# Fitting a nanobody to a cyclic di-GMP-binding protein

This site on a cyclic di-GMP-binding protein from Janthinobacterium mixes greasy side chains with charged ones, across helices and loops. A binder has to cover the nonpolar surface without stranding charges away from water or a partner. All binding outcomes here rest on scoring the interfaces of predicted structures, with nothing measured.

Target sequence: MPISRLSFLAAMAACLLPAMAQEPVIAGDGTARQEMQQIVDVQSARDPDLRPYRTMLRGLDAYADHLQLAPAAPLRFMLLPSTPEDTLDDVTLHLSADNLSIPIPLSAEGTFVLSRDKTAYDANADLVSNKKRASLRWQPDIHTPGLPPNVRRLGDLRLECEVRWAVEQEQLSFIMRNFFRMAGGPCHSALIHVPFPSRHTLASVEARSSTRSMSVRLKEDLRRYVPPLHDRSWDDNTLLILTYASETMASGKHPAINIH

Starting nanobody (VHH): QVQLVESGGGLVQPGGSLRLSCAASGFTFNIAYINWVRQPPGKGLEWVSGISVDGFLETYADSVEGRFTIIRDNDKKMVYLQMTSLKTEDTAVYYCAREKEYILFFVVSKKDVEGQGTQVTVSS

Predicted complex (target, then binder):
């Protein structure tokens, strides 16, 4: 019987959560409010959302190995909330080990840069947030400079896929990793769709090269799209033009549309 | 206790569409891999589609790629299978399942799926 994701998480939680197995006692007055706030804070500190530093450095290795996809684009990483209930409010990030705690600066958008640090690598450090486990998504953020904010370059997205695969494949079982490898890797297979996020609700996405264009499939949430990463008939300079719901009017500008 | 409850099956004509639902409980959903598998009449279980943790990877069997779409909603703890251009060979009981390595390598039995499944019948 293979280990399920739930069984895997329980094993990791058991390693991280001896204090979180505690059943808090609530006193029922002003002390109870303070104890409940402390219990919530302790649970976040005891089981934080984190990534092994060595694993994240595999992302830097993949970036370097595939830099031809986006030769002018620097590598950043971005934190996103996992669900609408999760938040980046007051989020912090530290590179941490037994005798090491280095703050990692985050931009207002939740982006950060990783550098190679031999001491942190040798100490098997973690990138540790102050948010609870599974409340953040950690993904690459690769943008060729000089493009408008509603335009992505296909090579940039291909490189994000390679970086993300390098980081995330260790979370898969041995057999699952080999399944994806036999399929040609996730970034090169027609059978594997890789949705990418949009900051705003989408009306459409167009892939445009010097010679042709096509509509790109949107996910039902209208917040993600599926570019043709595997299709090498679209070169790396192909542009993905994002049209937002509030910006699609042909005869003039309309006010922003709130879409629920 | 882990639960996965399938629904949304029914009788449709060839070329029709249907959307299956999978309601999950009893585990940390937004870090779990979820799969759809199906059992055609008189045959063993076969893998249909899978979706990774935050939807980074959506995978499809060759027989359904382009016709089926797997959808994940971590807020509602739901996975869906949107089926279009349905064919008679899509007739099966459909199950959702958490990641089990043997599902992808032809070692799937009814005891290895956690729900009761939902019947899809494609017939004129």
């Amino acid at each position: 019987m293979p280990i399920s994701r739930l069984s895997f998480l329980a094993a990791m939680a058991a390693c991280l959560l001896p204090a979180m197995a505690q059943e808090p006692v609530i006193a029922g007055d002003g002390t109870a409010r303070q104890e409940m706030q402390q219990i919530v804070d302790v649970q976040s500190a005891r089981d934080p959302d984190l990534r092994p530093y060595r694993t994240m450095l595999r992302g830097l290795d993949a970036y370097a190995d595939h830099l031809q996809l986006a030769p002018a684009a620097p590598l950043r990483f971005m934190l996103l909330p996992s669900t609408p209930e999760d938040t980046l409010d007051d989020v912090t990030l530290h590179l941490s080990a037994d005798n090491l705690s280095i703050p990692i600066p985050l931009s207002a958008e939740g982006t950060f840069v990783l550098s190679r640090d031999k001491t942190a690598y040798d100490a098997n450090a973690d990138l540790v947030s102050n948010k609870k486990r599974a409340s953040l998504r950690w993904q690459p953020d690769i943008h060729t400079p000089g493009l408008p904010p509603n335009v992505r370059r296909l090579g940039d997205l291909r490189l994000e896929c390679e970086v993300r695969w390098a980081v995330e494949q260790e979370q898969l079982s041995f057999i699952m990793r080999n399944f994806f490898r036999m399929a040609g890797g996730p970034c090169h297979s027609a059978l594997i769709h890789v949705p990418f996020p949009s900051r705003h609700t989408l009306a459409s996405v167009e892939a445009r090269s010097s010679t042709r264009s096509m509509s790109v499939r949107l996910k039902e949430d209208l917040r993600r799209y599926v570019p043709p990463l595997h299709d090498r008939s679209w070169d790396d300079n192909t542009l993905l033009i994002l049209t937002y719901a509030s910006e699609t009017m042909a005869s003039g500008k309309h006010p922003a549309i709130n879409i629920h | 206790q882990v639960q996965l409850v399938e629904s949304g099956g029914g009788l449709v004509q060839p070329g029709g569409s249907l959307r299956l639902s999978c309601a999950a409980s009893g585990f940390t959903f937004n870090i779990a891999y979820i799969n759809w598998v199906r059992q055609p009449p008189g045959k063993g279980l076969e893998w249909v589609s899978g979706i990774s943790v935050d939807g980074f990877l959506e995978t499809y069997a060759d027989s359904v790629e382009g016709r089926f779409t797997i959808i994940r909603d971590n807020d509602k703890k739901m996975v869906y299978l949107q089926m279009t251009s349905l064919k008679t060979e899509d007739t099966a009981v459909y199950y959702c399942a958490r990641e089990k390595e043997y599902i992808l390598f032809f070692v799937v039995s009814k005891k290895d799926v956690e729900g009761q499944g939902t019947q899809v019948t494609v017939s004129s």

Numbering runs sequentially along each chain and follows no antibody scheme. Each design is built on the best design so far and compared with it, and its mutations are kept only if it ranks better.

## Phe27→Trp + Asp54→Tyr

With Phe27→Trp + Asp54→Tyr, the design ranks worse than the start. Binder Phe27 has no steady target contact, while Asp54 lies against target Arg137 and forms a salt bridge with Arg164, close to the like-charged Glu168. Losing that bridge may be the cost, but the variant cannot be placed reliably and neither mutation is tested alone.

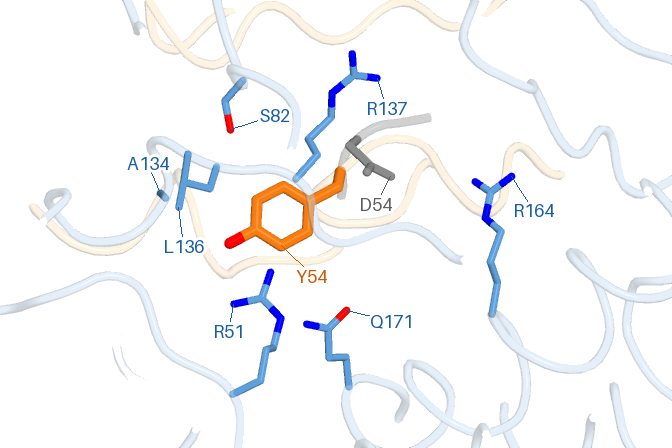
Asp54→Tyr, with the old side chain gray, the new one orange and target residues, including Arg137 and Arg164, blue. Only one of the repeated predictions is pictured each time, with dashes for its possible hydrogen bonds; the text counts only contacts that most of the models share.

## Ala32→Tyr + Leu57→Gln

Ala32→Tyr + Leu57→Gln is predicted to diminish binding greatly. Binder Ala32 makes no lasting contact, but Leu57 nestles among target Trp165, Phe180, Pro186 and Ile192. Glutamine's polar amide probably suits this greasy patch poorly, although the bulky tyrosine could also contribute. No dependable pose emerges.

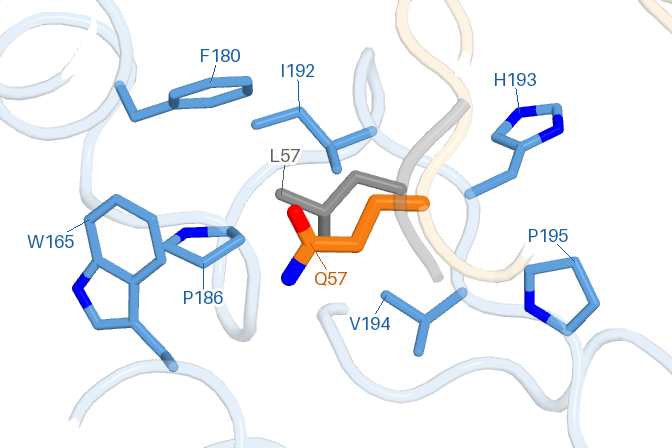
Leu57→Gln overlaid on the earlier pose, among target Trp165, Phe180, Pro186 and Ile192.

## Tyr102→Trp + Asp112→Gln

With Tyr102→Trp + Asp112→Gln, the modelled interface improves, and both mutations are carried forward. Neither original residue touches the target steadily, nor does Gln112, and Trp102 only grazes target Met176.

The pose shifts, bringing binder Ile103 against target Ile175. Meanwhile, binder Glu58 loses its packing against target His193 and its salt bridge to Arg217, and binder Asp75 leaves target Pro84. These mixed changes do not clearly explain the gain.

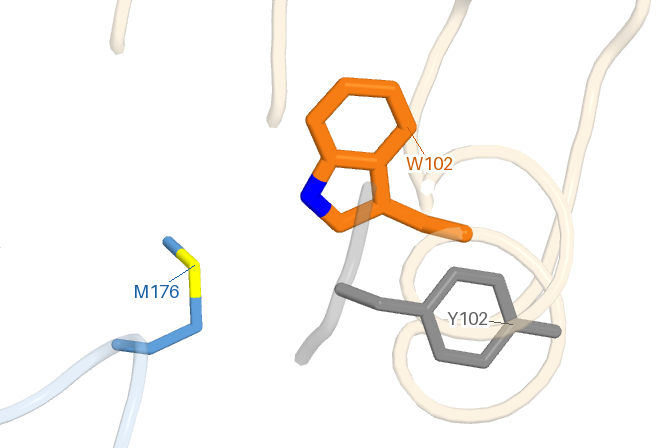
Tyr102→Trp beside target Met176, with the previous binder overlaid on the new pose.

## Tyr33→Ile + Asp54→Gln

The design carrying Tyr33→Ile + Asp54→Gln is far inferior by the score. It removes both the binder ring that rests on target Leu172 and the charge that pairs with target Arg164. Either loss could matter, and the new pose is too uncertain to say more.

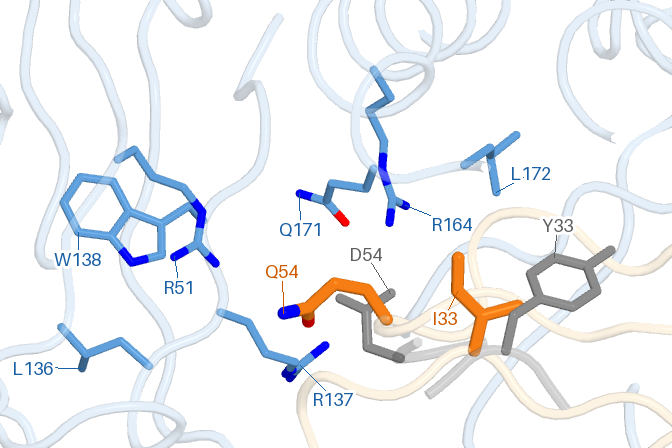
Tyr33→Ile + Asp54→Gln, with target Arg137, Arg164, Gln171 and Leu172.

## Phe56→Leu

Phe56→Leu ranks far worse. Binder Phe56 sits against target Cys161, Arg164, Trp165 and Val194, and with leucine there the nanobody finds no convincing placement. Leucine is still hydrophobic, which suggests that this pocket needs the size or flat face of a ring.

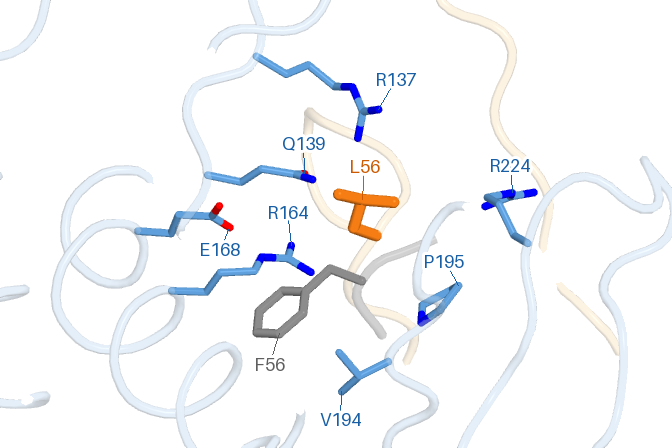
Phe56→Leu, with target Arg164, Glu168, Val194 and Pro195.

## Asp54→Thr + Leu57→Lys

Under Asp54→Thr + Leu57→Lys, the modelled interface deteriorates sharply. Threonine cannot keep the salt bridge to target Arg164, and lysine brings a charge to where leucine meets target Trp165, Pro186 and Ile192. Burying an unpaired charge is generally costly, but with paired mutations and no reliable pose, that explanation is tentative.

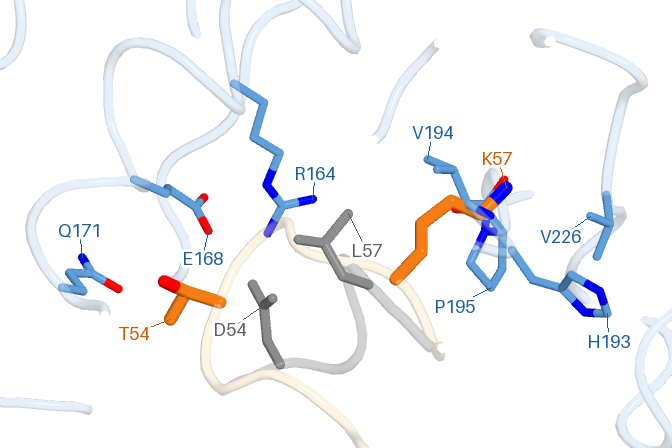
Asp54→Thr + Leu57→Lys overlaid on the earlier pose, with target Arg164, Glu168 and Val194.

## Tyr33→Val + Glu58→His

Tyr33→Val + Glu58→His ranks far worse. Binder Glu58 makes a backbone-to-backbone hydrogen bond with target His193, leans on Pro195 and forms a salt bridge with Lys219. Histidine lacks the negative charge, and valine may be too short to replace tyrosine against target Leu172. The variant's own contacts remain unresolved.

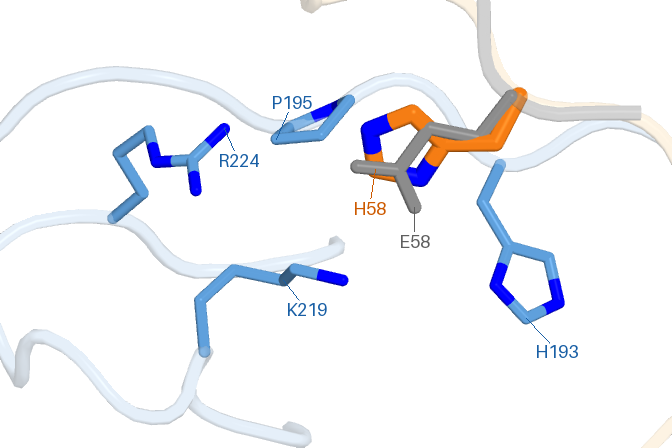
Glu58→His overlaid on the earlier pose, near target His193, Pro195 and Lys219.

## Glu99→Phe

Glu99→Phe is predicted to diminish binding. Binder Glu99 hydrogen-bonds to both the backbone and side chain of target Ser173 and touches Met176. Phenylalanine makes no steady contact in the shifted pose, so it apparently gives up polar bonds without earning any packing in return.

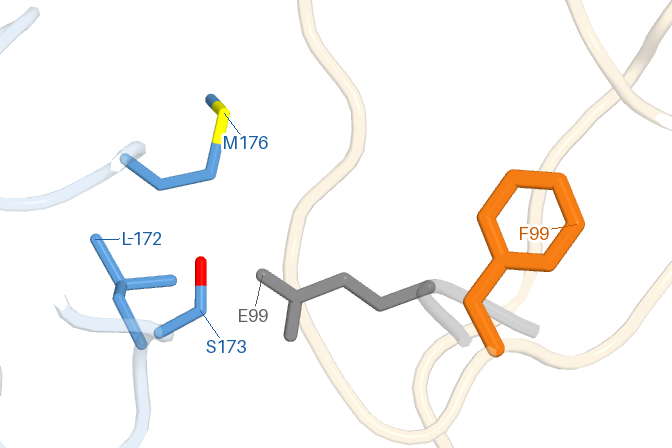
Glu99→Phe, with target Leu172, Ser173 and Met176.

## Glu58→Lys

With Glu58→Lys, the design is far inferior by the score. The binder's acidic partner for target Lys219 becomes a positive charge, and no trustworthy pose remains. The lost salt bridge is a likely cause, perhaps compounded by repulsion.

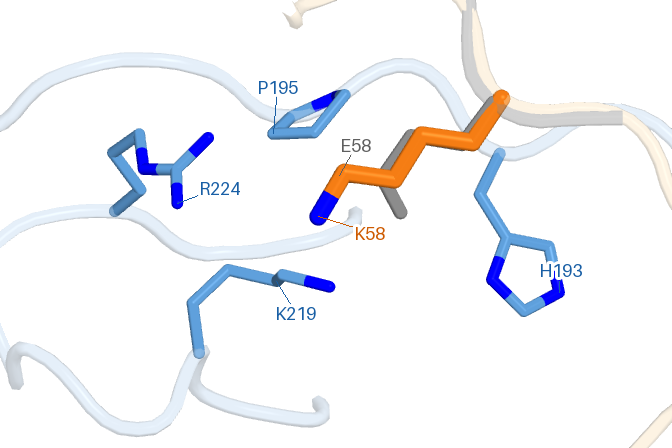
Glu58→Lys overlaid on the earlier pose, near target His193, Lys219 and Arg224.

## Phe56→Met

Phe56→Met makes the modelled interface deteriorate severely. Methionine is nonpolar and flexible, yet like leucine it leaves the nanobody's placement uncertain. A thin chain probably cannot reproduce the ring's broad contact with target Arg164, Trp165 and their neighbours.

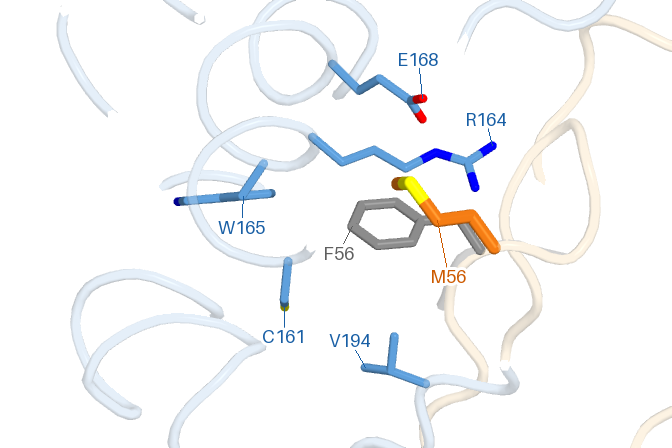
Phe56→Met overlaid on the earlier pose, among target Cys161, Arg164, Trp165 and Val194.

## Leu57→Gln + Glu58→Lys

Leu57→Gln + Glu58→Lys ranks far worse. The pair puts a polar group at the patch around target Ile192 and reverses the charge facing Lys219, yielding no credible pose. Since Glu58→Lys alone causes a large drop, this design says little about glutamine.

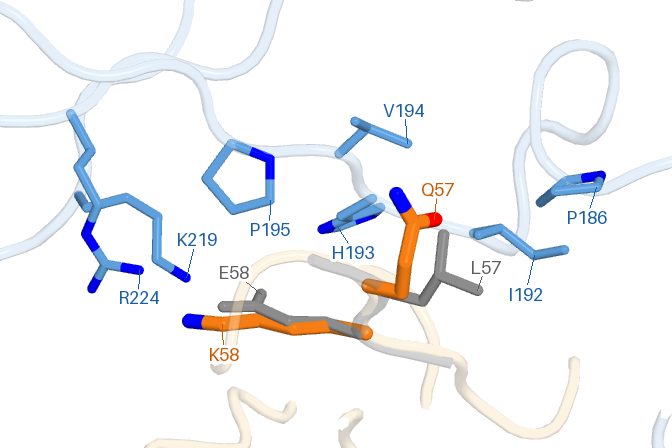
Leu57→Gln + Glu58→Lys overlaid on the earlier pose, with target Pro186, Ile192 and Lys219.

## Ser52→Phe

Ser52→Phe is predicted to boost binding and joins the best design so far. Binder Ser52 has no steady contact, whereas phenylalanine reaches target Trp165, Leu172 and Phe180. The pose adjusts, and binder Phe56 loses touch with target Cys161. Covering more hydrophobic surface from a previously idle position plausibly outweighs that loss.

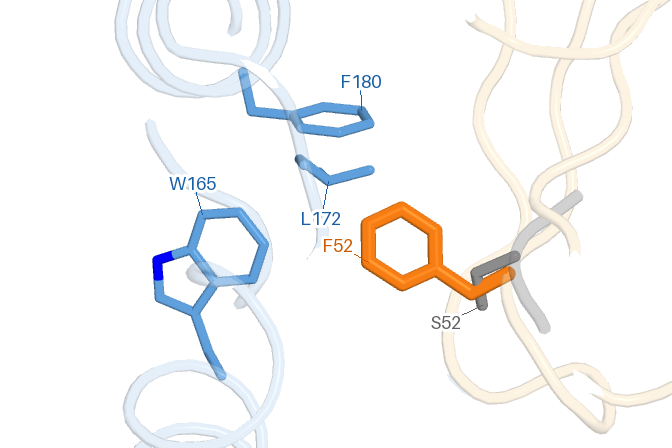
Ser52→Phe, with target Trp165, Leu172 and Phe180.

## Tyr33→Phe

The Tyr33→Phe design is superior by the score, so this mutation is also kept. Binder Tyr33 touches target Leu172 and Met176; without the hydroxyl, the ring lies against Gln171 and Leu172.

Its neighbours rearrange too. Binder Phe52 trades target Trp165 for Met176, binder Val53 meets target Glu168, and binder Asp54 switches its salt bridge from target Arg164 to Arg137. The benefit may come from keeping the ring while letting the surrounding side chains settle differently.

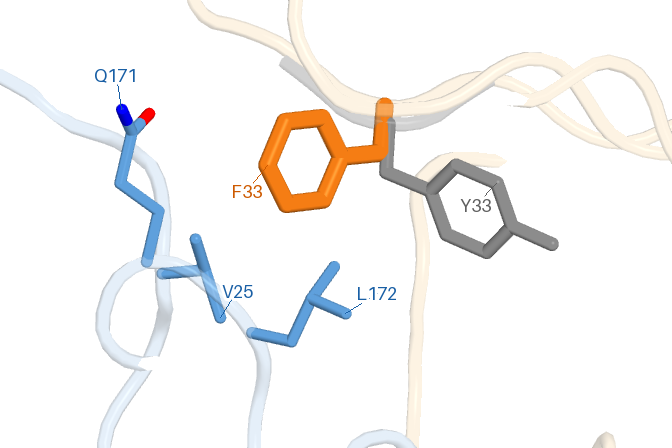
Tyr33→Phe near target Gln171 and Leu172, with the previous binder overlaid on the new pose.

## Phe56→Ala + Phe105→Leu

With Phe56→Ala + Phe105→Leu, the modelled interface deteriorates greatly. Binder Phe105 has no stable contact by this stage, while Phe56 touches target Cys161, Arg164, Trp165, Glu168 and Val194. The variant cannot be positioned with confidence. Given the earlier replacements of Phe56, emptying its pocket is the likelier cause.

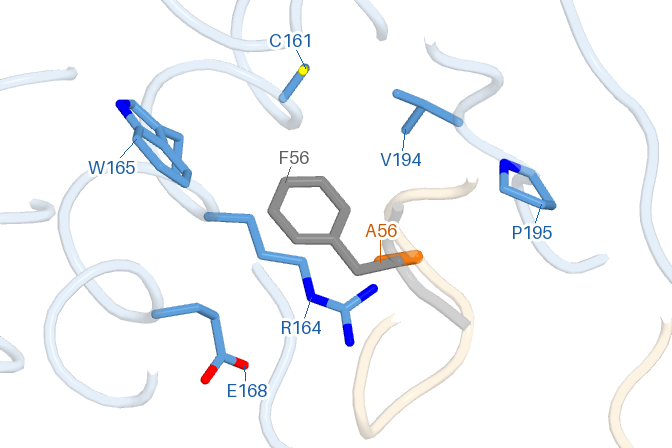
Phe56→Ala overlaid on the earlier pose, among target Cys161, Arg164, Trp165 and Val194.

## Gly55→Glu + Leu104→Ile

Gly55→Glu + Leu104→Ile ranks worse. Binder Gly55 only brushes target Pro195, whereas glutamate forms salt bridges with target Arg137 and Arg224. Isoleucine loses the faint contacts of binder Leu104 with target Met12 and Ile175.

Elsewhere, binder Phe33 replaces Phe52 against target Met176, and binder Val53 leaves target Glu168. Binder Asp54 swaps its bridge to target Arg137 for Arg164, again near the negative Glu168. The adjacent binder acids may compete for Arg137, so new salt bridges need not bring a net gain.

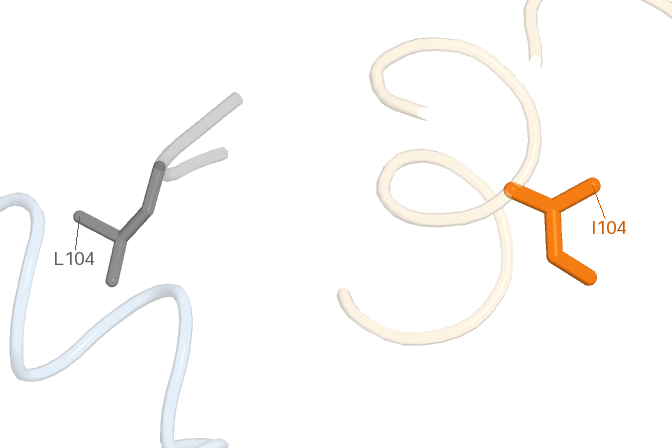
Leu104→Ile, with the previous binder overlaid on the new pose and no target residue near enough to draw.

## Glu58→Thr

Glu58→Thr is predicted to diminish binding steeply. Threonine could in principle keep the backbone hydrogen bond to target His193, but it cannot form the salt bridge with Lys219, and no clear pose results. Because a neutral residue also fares badly, losing glutamate's charge and reach seems sufficient, even without repulsion.

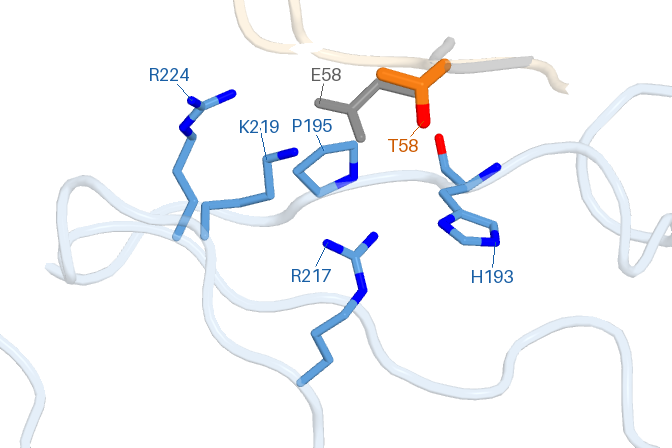
Glu58→Thr overlaid on the earlier pose, near target His193, Pro195 and Lys219.

## What this target wants from a binder

The best design overall carries Tyr33→Phe + Ser52→Phe + Tyr102→Trp + Asp112→Gln. It ranks far better than the start, and its interface is predicted with confidence.

Final nanobody: QVQLVESGGGLVQPGGSLRLSCAASGFTFNIAFINWVRQPPGKGLEWVSGIFVDGFLETYADSVEGRFTIIRDNDKKMVYLQMTSLKTEDTAVYYCAREKEWILFFVVSKKQVEGQGTQVTVSS

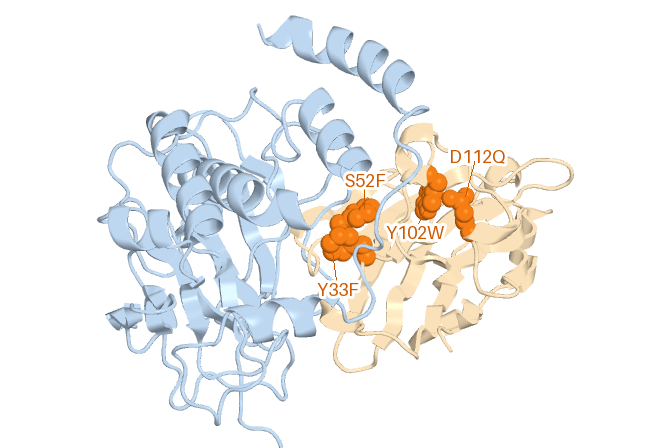
The final complex, with the target pale blue, the binder pale orange and side chains that differ from the start as orange spheres.

The predictions favor an interface centred on binder residues 52 to 60. Position 56 wants an aromatic ring against target Arg164 and Trp165, and position 58 a glutamate that reaches target Lys219. The backbones of binder Glu58 and Tyr60 pair with target His193 and Leu191. A nonpolar Leu57 and an acidic Asp54 also appear preferred, although neither is mutated alone.

Around target Leu172, the models favor phenylalanine at binder positions 33 and 52, with Glu99 supplying a hydrogen bond to target Ser173. Binder Trp102 and Gln112 are supported only as a pair.

The predictions argue against replacing the ring at 56 with an aliphatic chain, removing the acid at 58 or putting a greasy ring at 99. More tentatively, they disfavor a polar or charged side chain at 57 and a second acid next to Asp54.